A nanobody against a Ruminococcus DUF6985 domain-containing protein

The starting design is a 121-residue nanobody that lays its CDR3 across strands and loops of the target, a DUF6985 domain-containing protein from Ruminococcus sp., with CDR1 and CDR2 alongside. The structures and binding effects described here are all computed predictions, not experimental measurements.

Target: MIVDYSKFERGINFCADVIIEDGGSDKTIEAQIQPDNNHEIPESGKETLEFFLVNYSKYKQFLLDHIFEYYQKQRKSWGTVEPNDPKFPEVKDKNKMYEMVSLNTVTVYDETYSDKRTIGLFYDCTWDEEEGMGIAIALGNTVSETKVVKIGNIGDVY

Starting design: QVQLVESGGGLVQAGGSLRLSCAASGFTMRNYFFWWYRQAPGKEREWVAAIQGGIGKTWYADSVKGRFTISRDNAKNTVYLQMNSLKPEDTAVYYCNVESFLRRREDHEYWGQGTQVTVSA

Computed backbone of the complex, before any changes:
């Protein structure tokens, strides 16, 4: 685990650039940790961040499935049905979603967000460059025990 | 183009009240934190209060808790700072700042030009 907590900048949340393991292709993202009542990085927040950064590849299919479902709903609600629409193309292969979203930020929340250890994942996405997309997940001990708390635009989830 | 315009500053006697406004244009407020900062002569700029654009959660510096209230009006795209029980120590230029939830975006932070608040004894 290679998180340098001395690089975290103090603010509403503690923020730093970190490396997230993405199978054979590691990626730099921003990590954010919600502070404790003393305005310090909570030990539980460090543990949650470090766990997720290393295990992200195990969550990718779970996330892809929910992102795909969300995209289909967004496409339908906007009324665009043309297969080759430049903004809302038809997506038959779920793996196409990896070309349409880019993970920007992971936020580790405290218990006030939900009853459980919760992480927000925030994406730039091709169909909504301004509002983006976010998904908050309540982590269980395994991927199968993990549940979606919210999914929507960044501002709806954050 | 994002713009932030502060107003409502002025001269007031100690114990008085002022309400600052920050009118925002050129963006949707819900993906941003809104901040009030202040800078007194010869001192470092310091944060005073913040509000989360989406859910409206608020934060206050210890020096202003119980005296200052940050709020927003979504219809007017405006953030307010209600300052009560003012002290000479509150004398400063007050700045509005917006900060995106996602700091890895190109246009993640904006500052206003400030409004002067002077509290006389």
């Amino acid at each position: 685990m290679i998180v340098d907590y001395s690089k975290f900048e103090r603010g509403i949340n503690f923020c730093a650039d970190v490396i997230i393991e993405d199978g054979g292709s590691d990626k730099t993202i921003e990590a954010q940790i919600q502070p404790d009542n003393n305005h310090e990085i909570p030990e539980s927040g460090k543990e949650t961040l470090e766990f997720f950064l290393v295990n992200y590849s195990k969550y990718k299919q779970f996330l892809l499935d929910h992102i795909f479902e969300y995209y289909q709903k967004q496409r339908k609600s906007w009324g665009t049905v043309e297969p080759n629409d430049p903004k809302f193309p038809e997506v038959k292969d779920k793996n196409k979603m990896y070309e349409m979203v880019s993970l920007n930020t992971v936020t580790v929340y405290d218990e006030t967000y939900s009853d459980k250890r919760t992480i927000g994942l925030f994406y730039d996405c091709t169909w909504d460059e301004e509002e983006g997309m976010g998904i908050a997940i309540a982590l269980g001990n395994t991927v199968s025990e993990t549940k979606v708390v919210k999914i929507g635009n960044i501002g709806d989830v954050y | 183009q994002v713009q932030l315009v502060e107003s409502g500053g002025g001269l007031v006697q100690a114990g008085g009240s002022l309400r600052l406004s920050c009118a925002a244009s050129g963006f949707t407020m819900r993906n941003y934190f809104f901040w009030w900062y202040r800078q007194a002569p010869g001192k470092e700029r310091e944060w005073v209060a913040a509000i989360q654009g989406g859910i409206g959660k608020t934060w206050y510096a210890d020096s202003v808790k119980g005296r200052f209230t940050i709020s927003r009006d979504n219809a007017k795209n405006t953030v307010y700072l209600q300052m009560n029980s003012l002290k000479p120590e509150d004398t400063a230029v007050y700045y509005c700042n917006v900060e995106s939830f996602l700091r890895r975006r190109e246009d993640h932070e904006y500052w206003g030009q400030g409004t002067q608040v002077t509290v006389s004894a």

Numbering is sequential along each chain, not by an antibody scheme. The binder's Phe33, Trp35 and Trp59 gather around target Ile12, its Phe101 rests on target Tyr158, and its Leu102 sits against target Asn104, Phe122 and Ile154. Binder Arg103, Arg104 and Arg105 form salt bridges with target Glu9, Asp17 and Asp124, respectively.

The first variant, R30S, is predicted to strengthen binding and becomes the current lead. In CDR1, a salt bridge to target Glu131 gives way to a serine hydrogen bond with the same residue. A short polar side chain may cost less to hold in place than a flexible arginine.

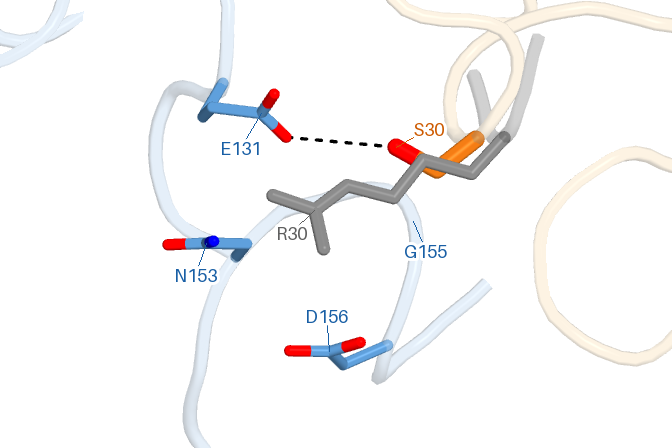
R30S beside target Glu131 and Gly155, with the old side chain gray, the new one orange and target residues blue. These views use one predicted model apiece and draw its polar contacts as dashes; some don't hold up in repeat predictions, and the text doesn't count them.

F33E is predicted to weaken binding sharply. The CDR1 phenylalanine packs against target Ile12 and Tyr158. Glutamate still touches the isoleucine and hydrogen-bonds to the tyrosine, but that probably cannot repay the cost of putting a charge on a hydrophobic patch.

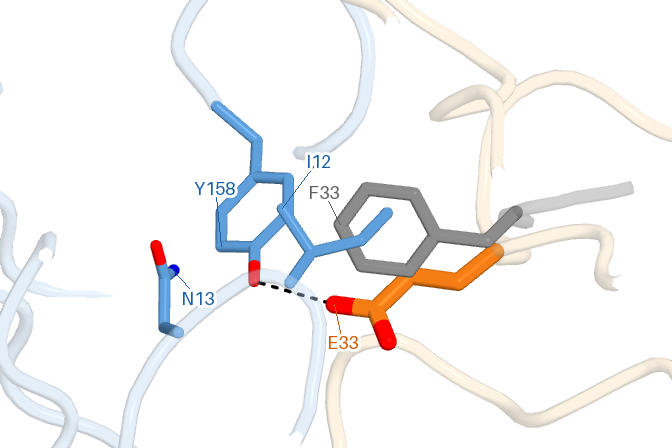
F33E with target Ile12, Asn13 and Tyr158.

The pair Q52D/L102F is predicted to be strongly deleterious. In the lead, Gln52 of CDR2 lies against target Tyr158 and Leu102 fits beside target Phe122 and Ile154; the variant cannot be placed reliably on the target. Either the added negative charge or the bulkier ring could be responsible.

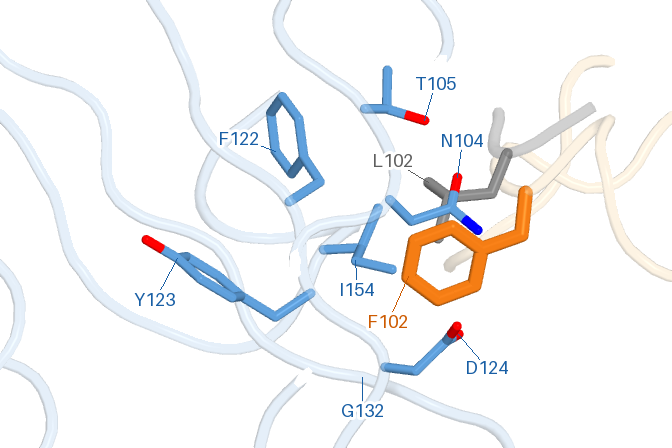
L102F near target Asn104, Phe122 and Ile154.

With W35Y/L102A, binding is predicted to weaken greatly. Tyr35 keeps the tryptophan's contact with target Ile12, while Ala102 still touches target Phe122 and Ile154 but trades packing on Asn104 for a backbone hydrogen bond to Thr105. The binder shifts, and its Arg103 leaves target Glu9 and Cys15 and pairs with Asp124. The smaller side chain at 102 may let CDR3 slip, though the changes are not separated here.

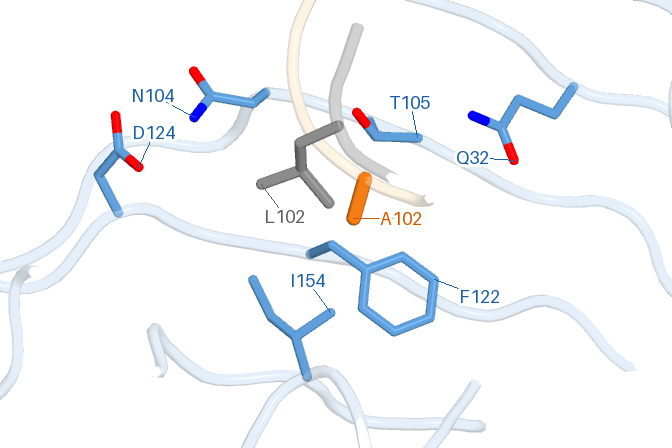
L102A among target Asn104, Thr105, Phe122 and Ile154.

F101L is predicted to weaken binding. Leucine preserves both the backbone hydrogen bond to target Gln32 and the packing on Tyr158, so the contacts do not explain the loss. A flat ring may simply cover the tyrosine better.

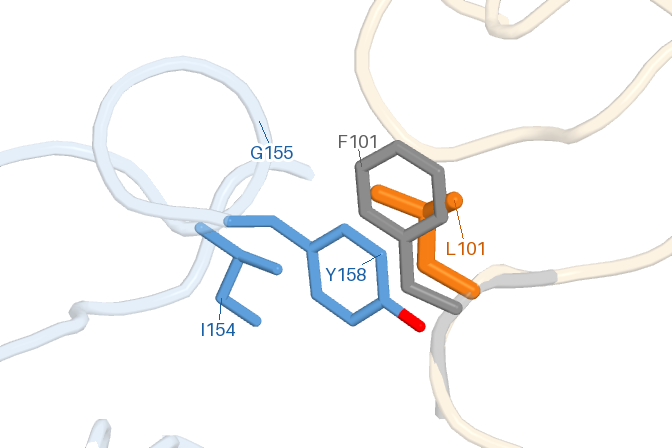
F101L next to target Ile154 and Tyr158.

For W35G/F101H, the prediction is a severe weakening of binding, and no dependable binding geometry emerges. Glycine removes the side chain that meets target Ile12, and histidine brings a more polar ring to the position facing target Tyr158. Either could undermine the hydrophobic contact.

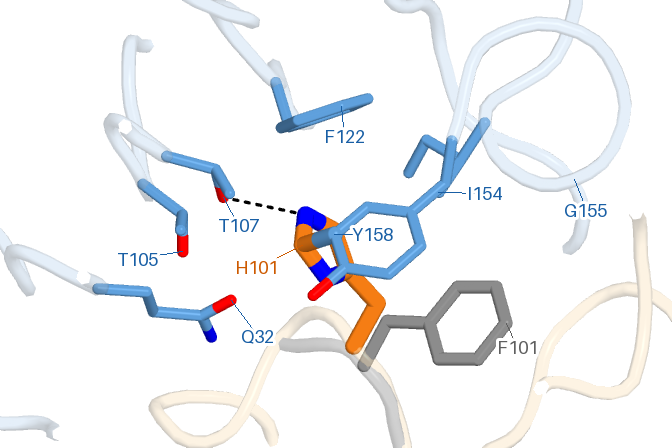
F101H with target Gln32, Phe122, Ile154 and Tyr158.

F27Q/W35Y is predicted to be beneficial, and both changes join R30S in the current lead. Gln27 in CDR1 packs against target Glu130, which the phenylalanine only grazed, and Tyr35 maintains the contact with target Ile12. The gain comes despite lost hydrogen bonds from binder Thr28 and Asn31 to target Glu130 and Gly155, respectively. Neither change can take the credit alone, but tyrosine's acceptance here points to L102A as the likelier problem in the earlier pair.

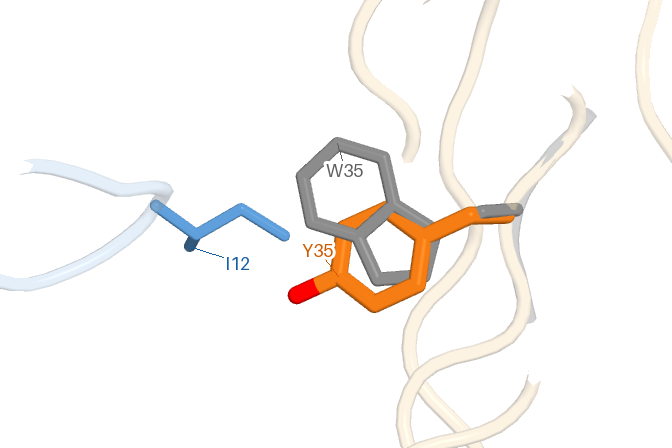
W35Y beside target Ile12.

R103H is predicted to weaken binding substantially. In the current lead, this CDR3 arginine forms salt bridges with target Glu9 and Glu30. Histidine still packs on target Cys15 and Glu30 and hydrogen-bonds to the latter, but being shorter and mostly uncharged, it is probably a poor partner for the glutamates.

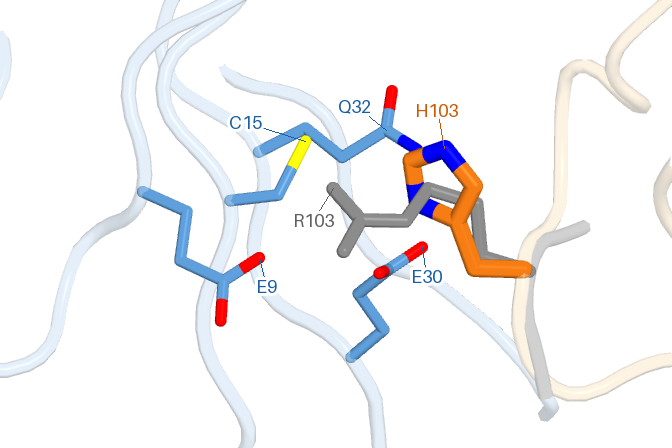
R103H with target Glu9, Cys15 and Glu30.

Combining F33L/R105Y is predicted to be highly deleterious, and leaves the binder's placement uncertain. It removes the ring that meets target Ile12 and Tyr158, along with the arginine that pairs with target Asp124 and hydrogen-bonds to the backbone of Glu129 and Glu130. Both losses are plausible causes.

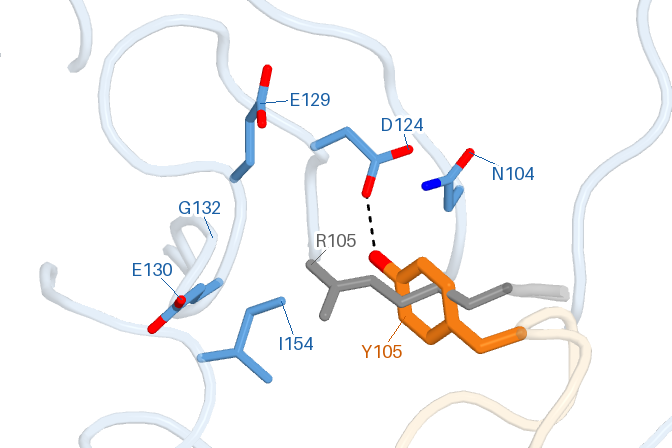
R105Y near target Asp124, Glu129 and Glu130.

G53N is predicted to be neutral, so the lead stands. Neither glycine nor asparagine at this CDR2 position makes lasting contact with the target, which likely explains the indifference.

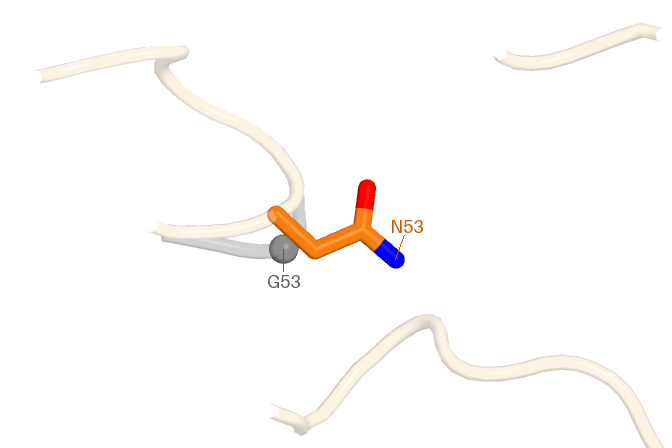
G53N, with no target residue near enough to be drawn.

The CDR1 change Y32K is predicted to weaken binding markedly. Where tyrosine only brushes target Glu130, lysine forms a salt bridge with it and adds a backbone hydrogen bond to target Tyr158. However, binder Gln27 loses its packing on target Glu130, and binder Leu102 its packing on target Thr105. The tyrosine may help shape the binder's loops, a role that a new ion pair would not replace.

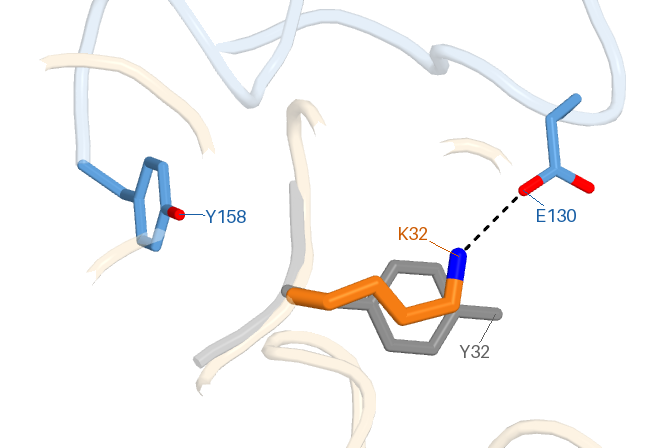
Y32K with target Glu130 and Tyr158.

F101L, now made in the current lead, is again predicted to be deleterious. Both side chains pack on target Ile154 and Tyr158, and the backbone bond to target Gln32 survives. The contacts again offer no clear reason, but the repeat suggests a preference for the phenyl ring.

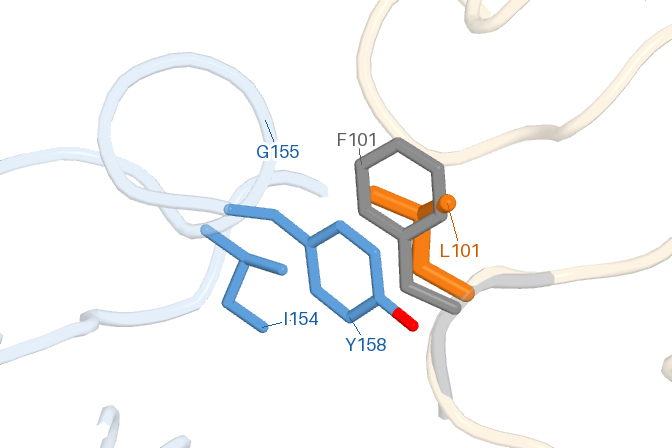
F101L in the updated binder, beside target Ile154 and Tyr158.

G54A/R103N is predicted to weaken binding severely, with no trustworthy model of the complex. Gly54 in CDR2 only skims target Gly155, whereas Arg103 bridges target Glu9 and Glu30. Losing that charge is the likelier cause, given R103H, although the added methyl group may contribute.

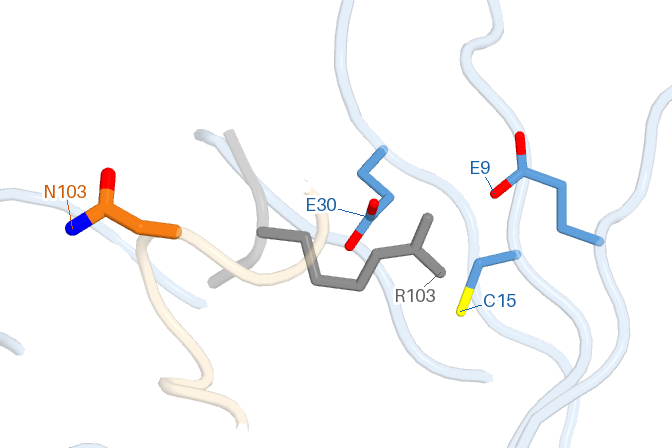
R103N near target Glu9, Cys15 and Glu30.

Changing the next CDR3 residue, R104I, is predicted to be very deleterious. The arginine lies along target Thr28, Ile29 and Glu30 and ends in a salt bridge with Asp17. Isoleucine packs on target Ile29 and Asn104 instead, apparently lacking both the reach and the charge this surface favors.

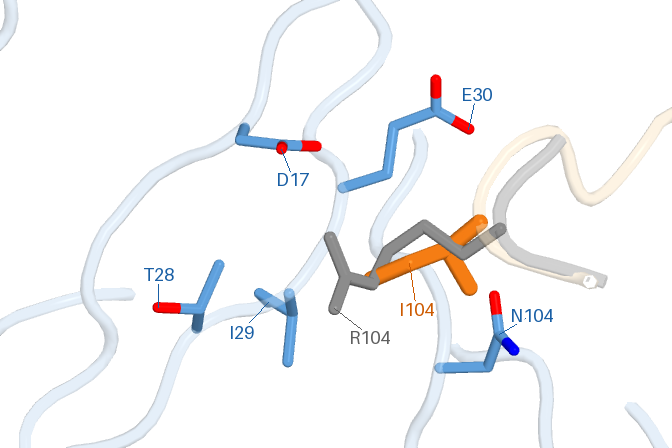
R104I with target Asp17, Thr28, Ile29, Glu30 and Asn104.

Q27F/R103S is predicted to weaken binding by a wide margin. The restored Phe27 has little contact with target Glu130, and Ser103 offers a hydrogen bond to target Glu30 in place of the arginine's salt bridges and packing. Binder Phe101 and Leu102 also lose contact with target Ile154 and Asn104, respectively. The result fits a need for Arg103, but the reversion may share the blame.

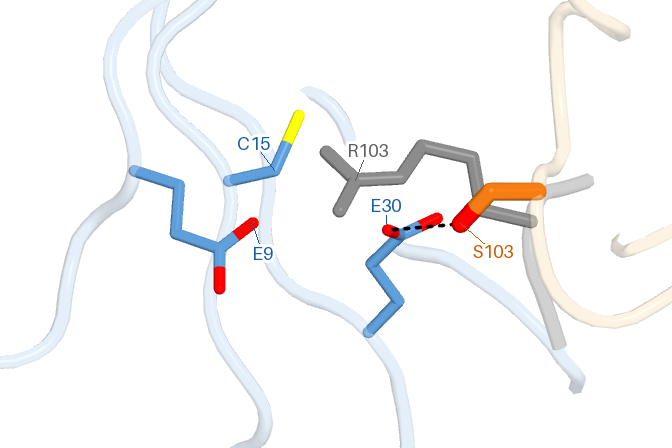
R103S with target Glu9, Cys15 and Glu30.

R105Q is predicted to weaken binding. Glutamine reduces the salt bridge with target Asp124 to a hydrogen bond and gives up the bonds to the backbone of target Glu129 and Glu130; binder Gln27 also loses its packing. A neutral amide seems only a partial substitute in this acidic corner.

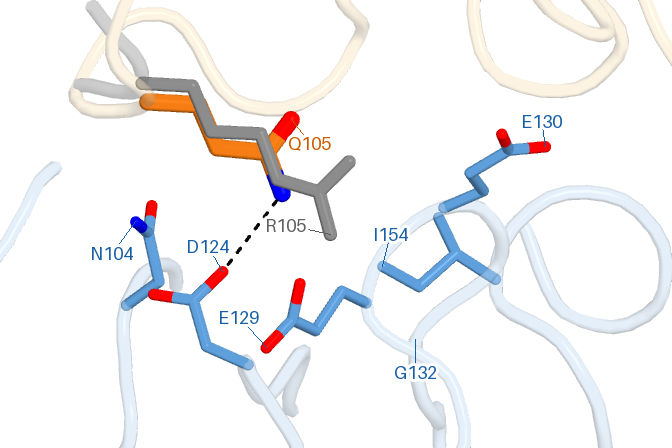
R105Q beside target Asp124, Glu129 and Glu130.

Binding is predicted to stay about the same with T28F, which is not carried forward. Threonine and phenylalanine alike sit at the edge of CDR1's reach, only grazing target Glu130 and Glu131, so the ring probably has little to pack against.

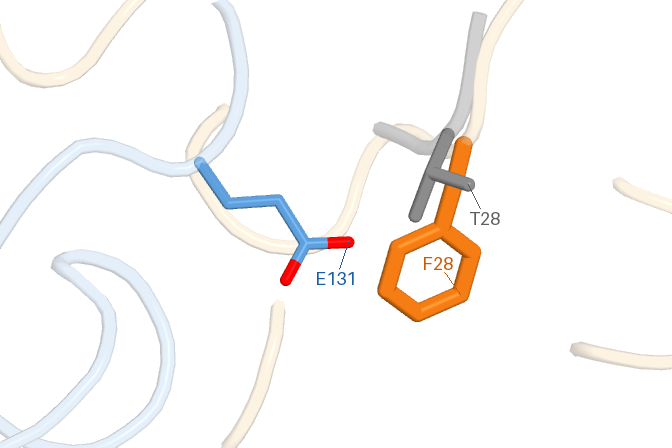
T28F near target Glu131.

R103Y is predicted to be strongly deleterious. Tyrosine packs on target Glu30 but loses the salt bridges and the contact with target Cys15, and the neighboring binder Arg104 and Arg105 shed contacts too. New hydrogen bonds from binder Asn31 to the target backbone do not compensate, suggesting that bulk cannot stand in for charge at 103.

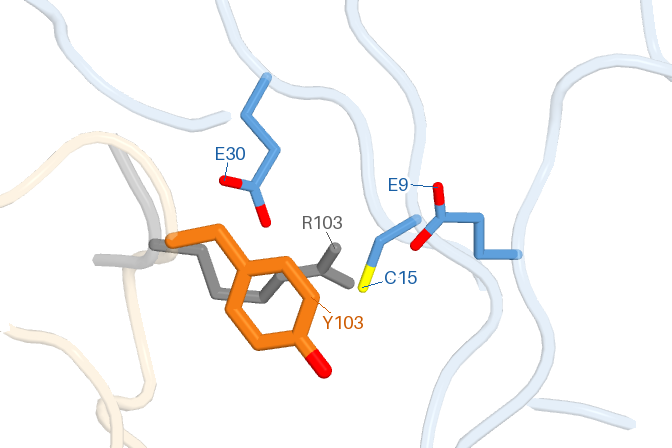
R103Y with target Glu9, Cys15 and Glu30.

The best design overall is therefore F27Q/R30S/W35Y, with a confidently modelled interface and stronger predicted binding than the start.

Final design: QVQLVESGGGLVQAGGSLRLSCAASGQTMSNYFFYWYRQAPGKEREWVAAIQGGIGKTWYADSVKGRFTISRDNAKNTVYLQMNSLKPEDTAVYYCNVESFLRRREDHEYWGQGTQVTVSA

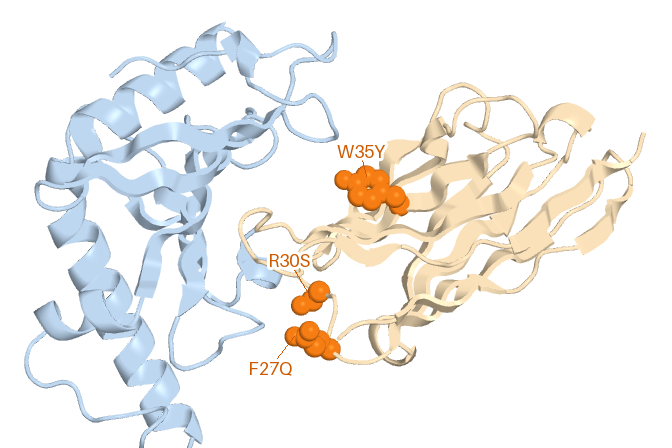
The final complex, with the target pale blue, the binder pale orange and the changed side chains as orange spheres.

Against this target, the predictions favor a binder that joins long, positively charged side chains to well-fitted hydrophobic ones. In CDR3, they favor Arg103 for target Glu9 and Glu30, Arg104 for target Asp17, and Arg105 for target Asp124 and the nearby loop backbone. Binder Phe33, Tyr35 and Trp59 cover target Ile12, while binder Phe101 meets target Ile154 and Tyr158. Binder Leu102 appears well sized for target Phe122 and Ile154, although it is only ever changed in pairs, and binder Trp59 is untested.

At the CDR1 rim, the predictions favor serine over arginine at binder position 30, and Gln27 together with Tyr35; positions 28 and 53 tolerate the replacements tried. They argue against neutralizing the CDR3 arginines, placing an acid at 33, or exchanging the rings at 32 and 101 for lysine and leucine, even when the replacement keeps the old contacts or adds a salt bridge.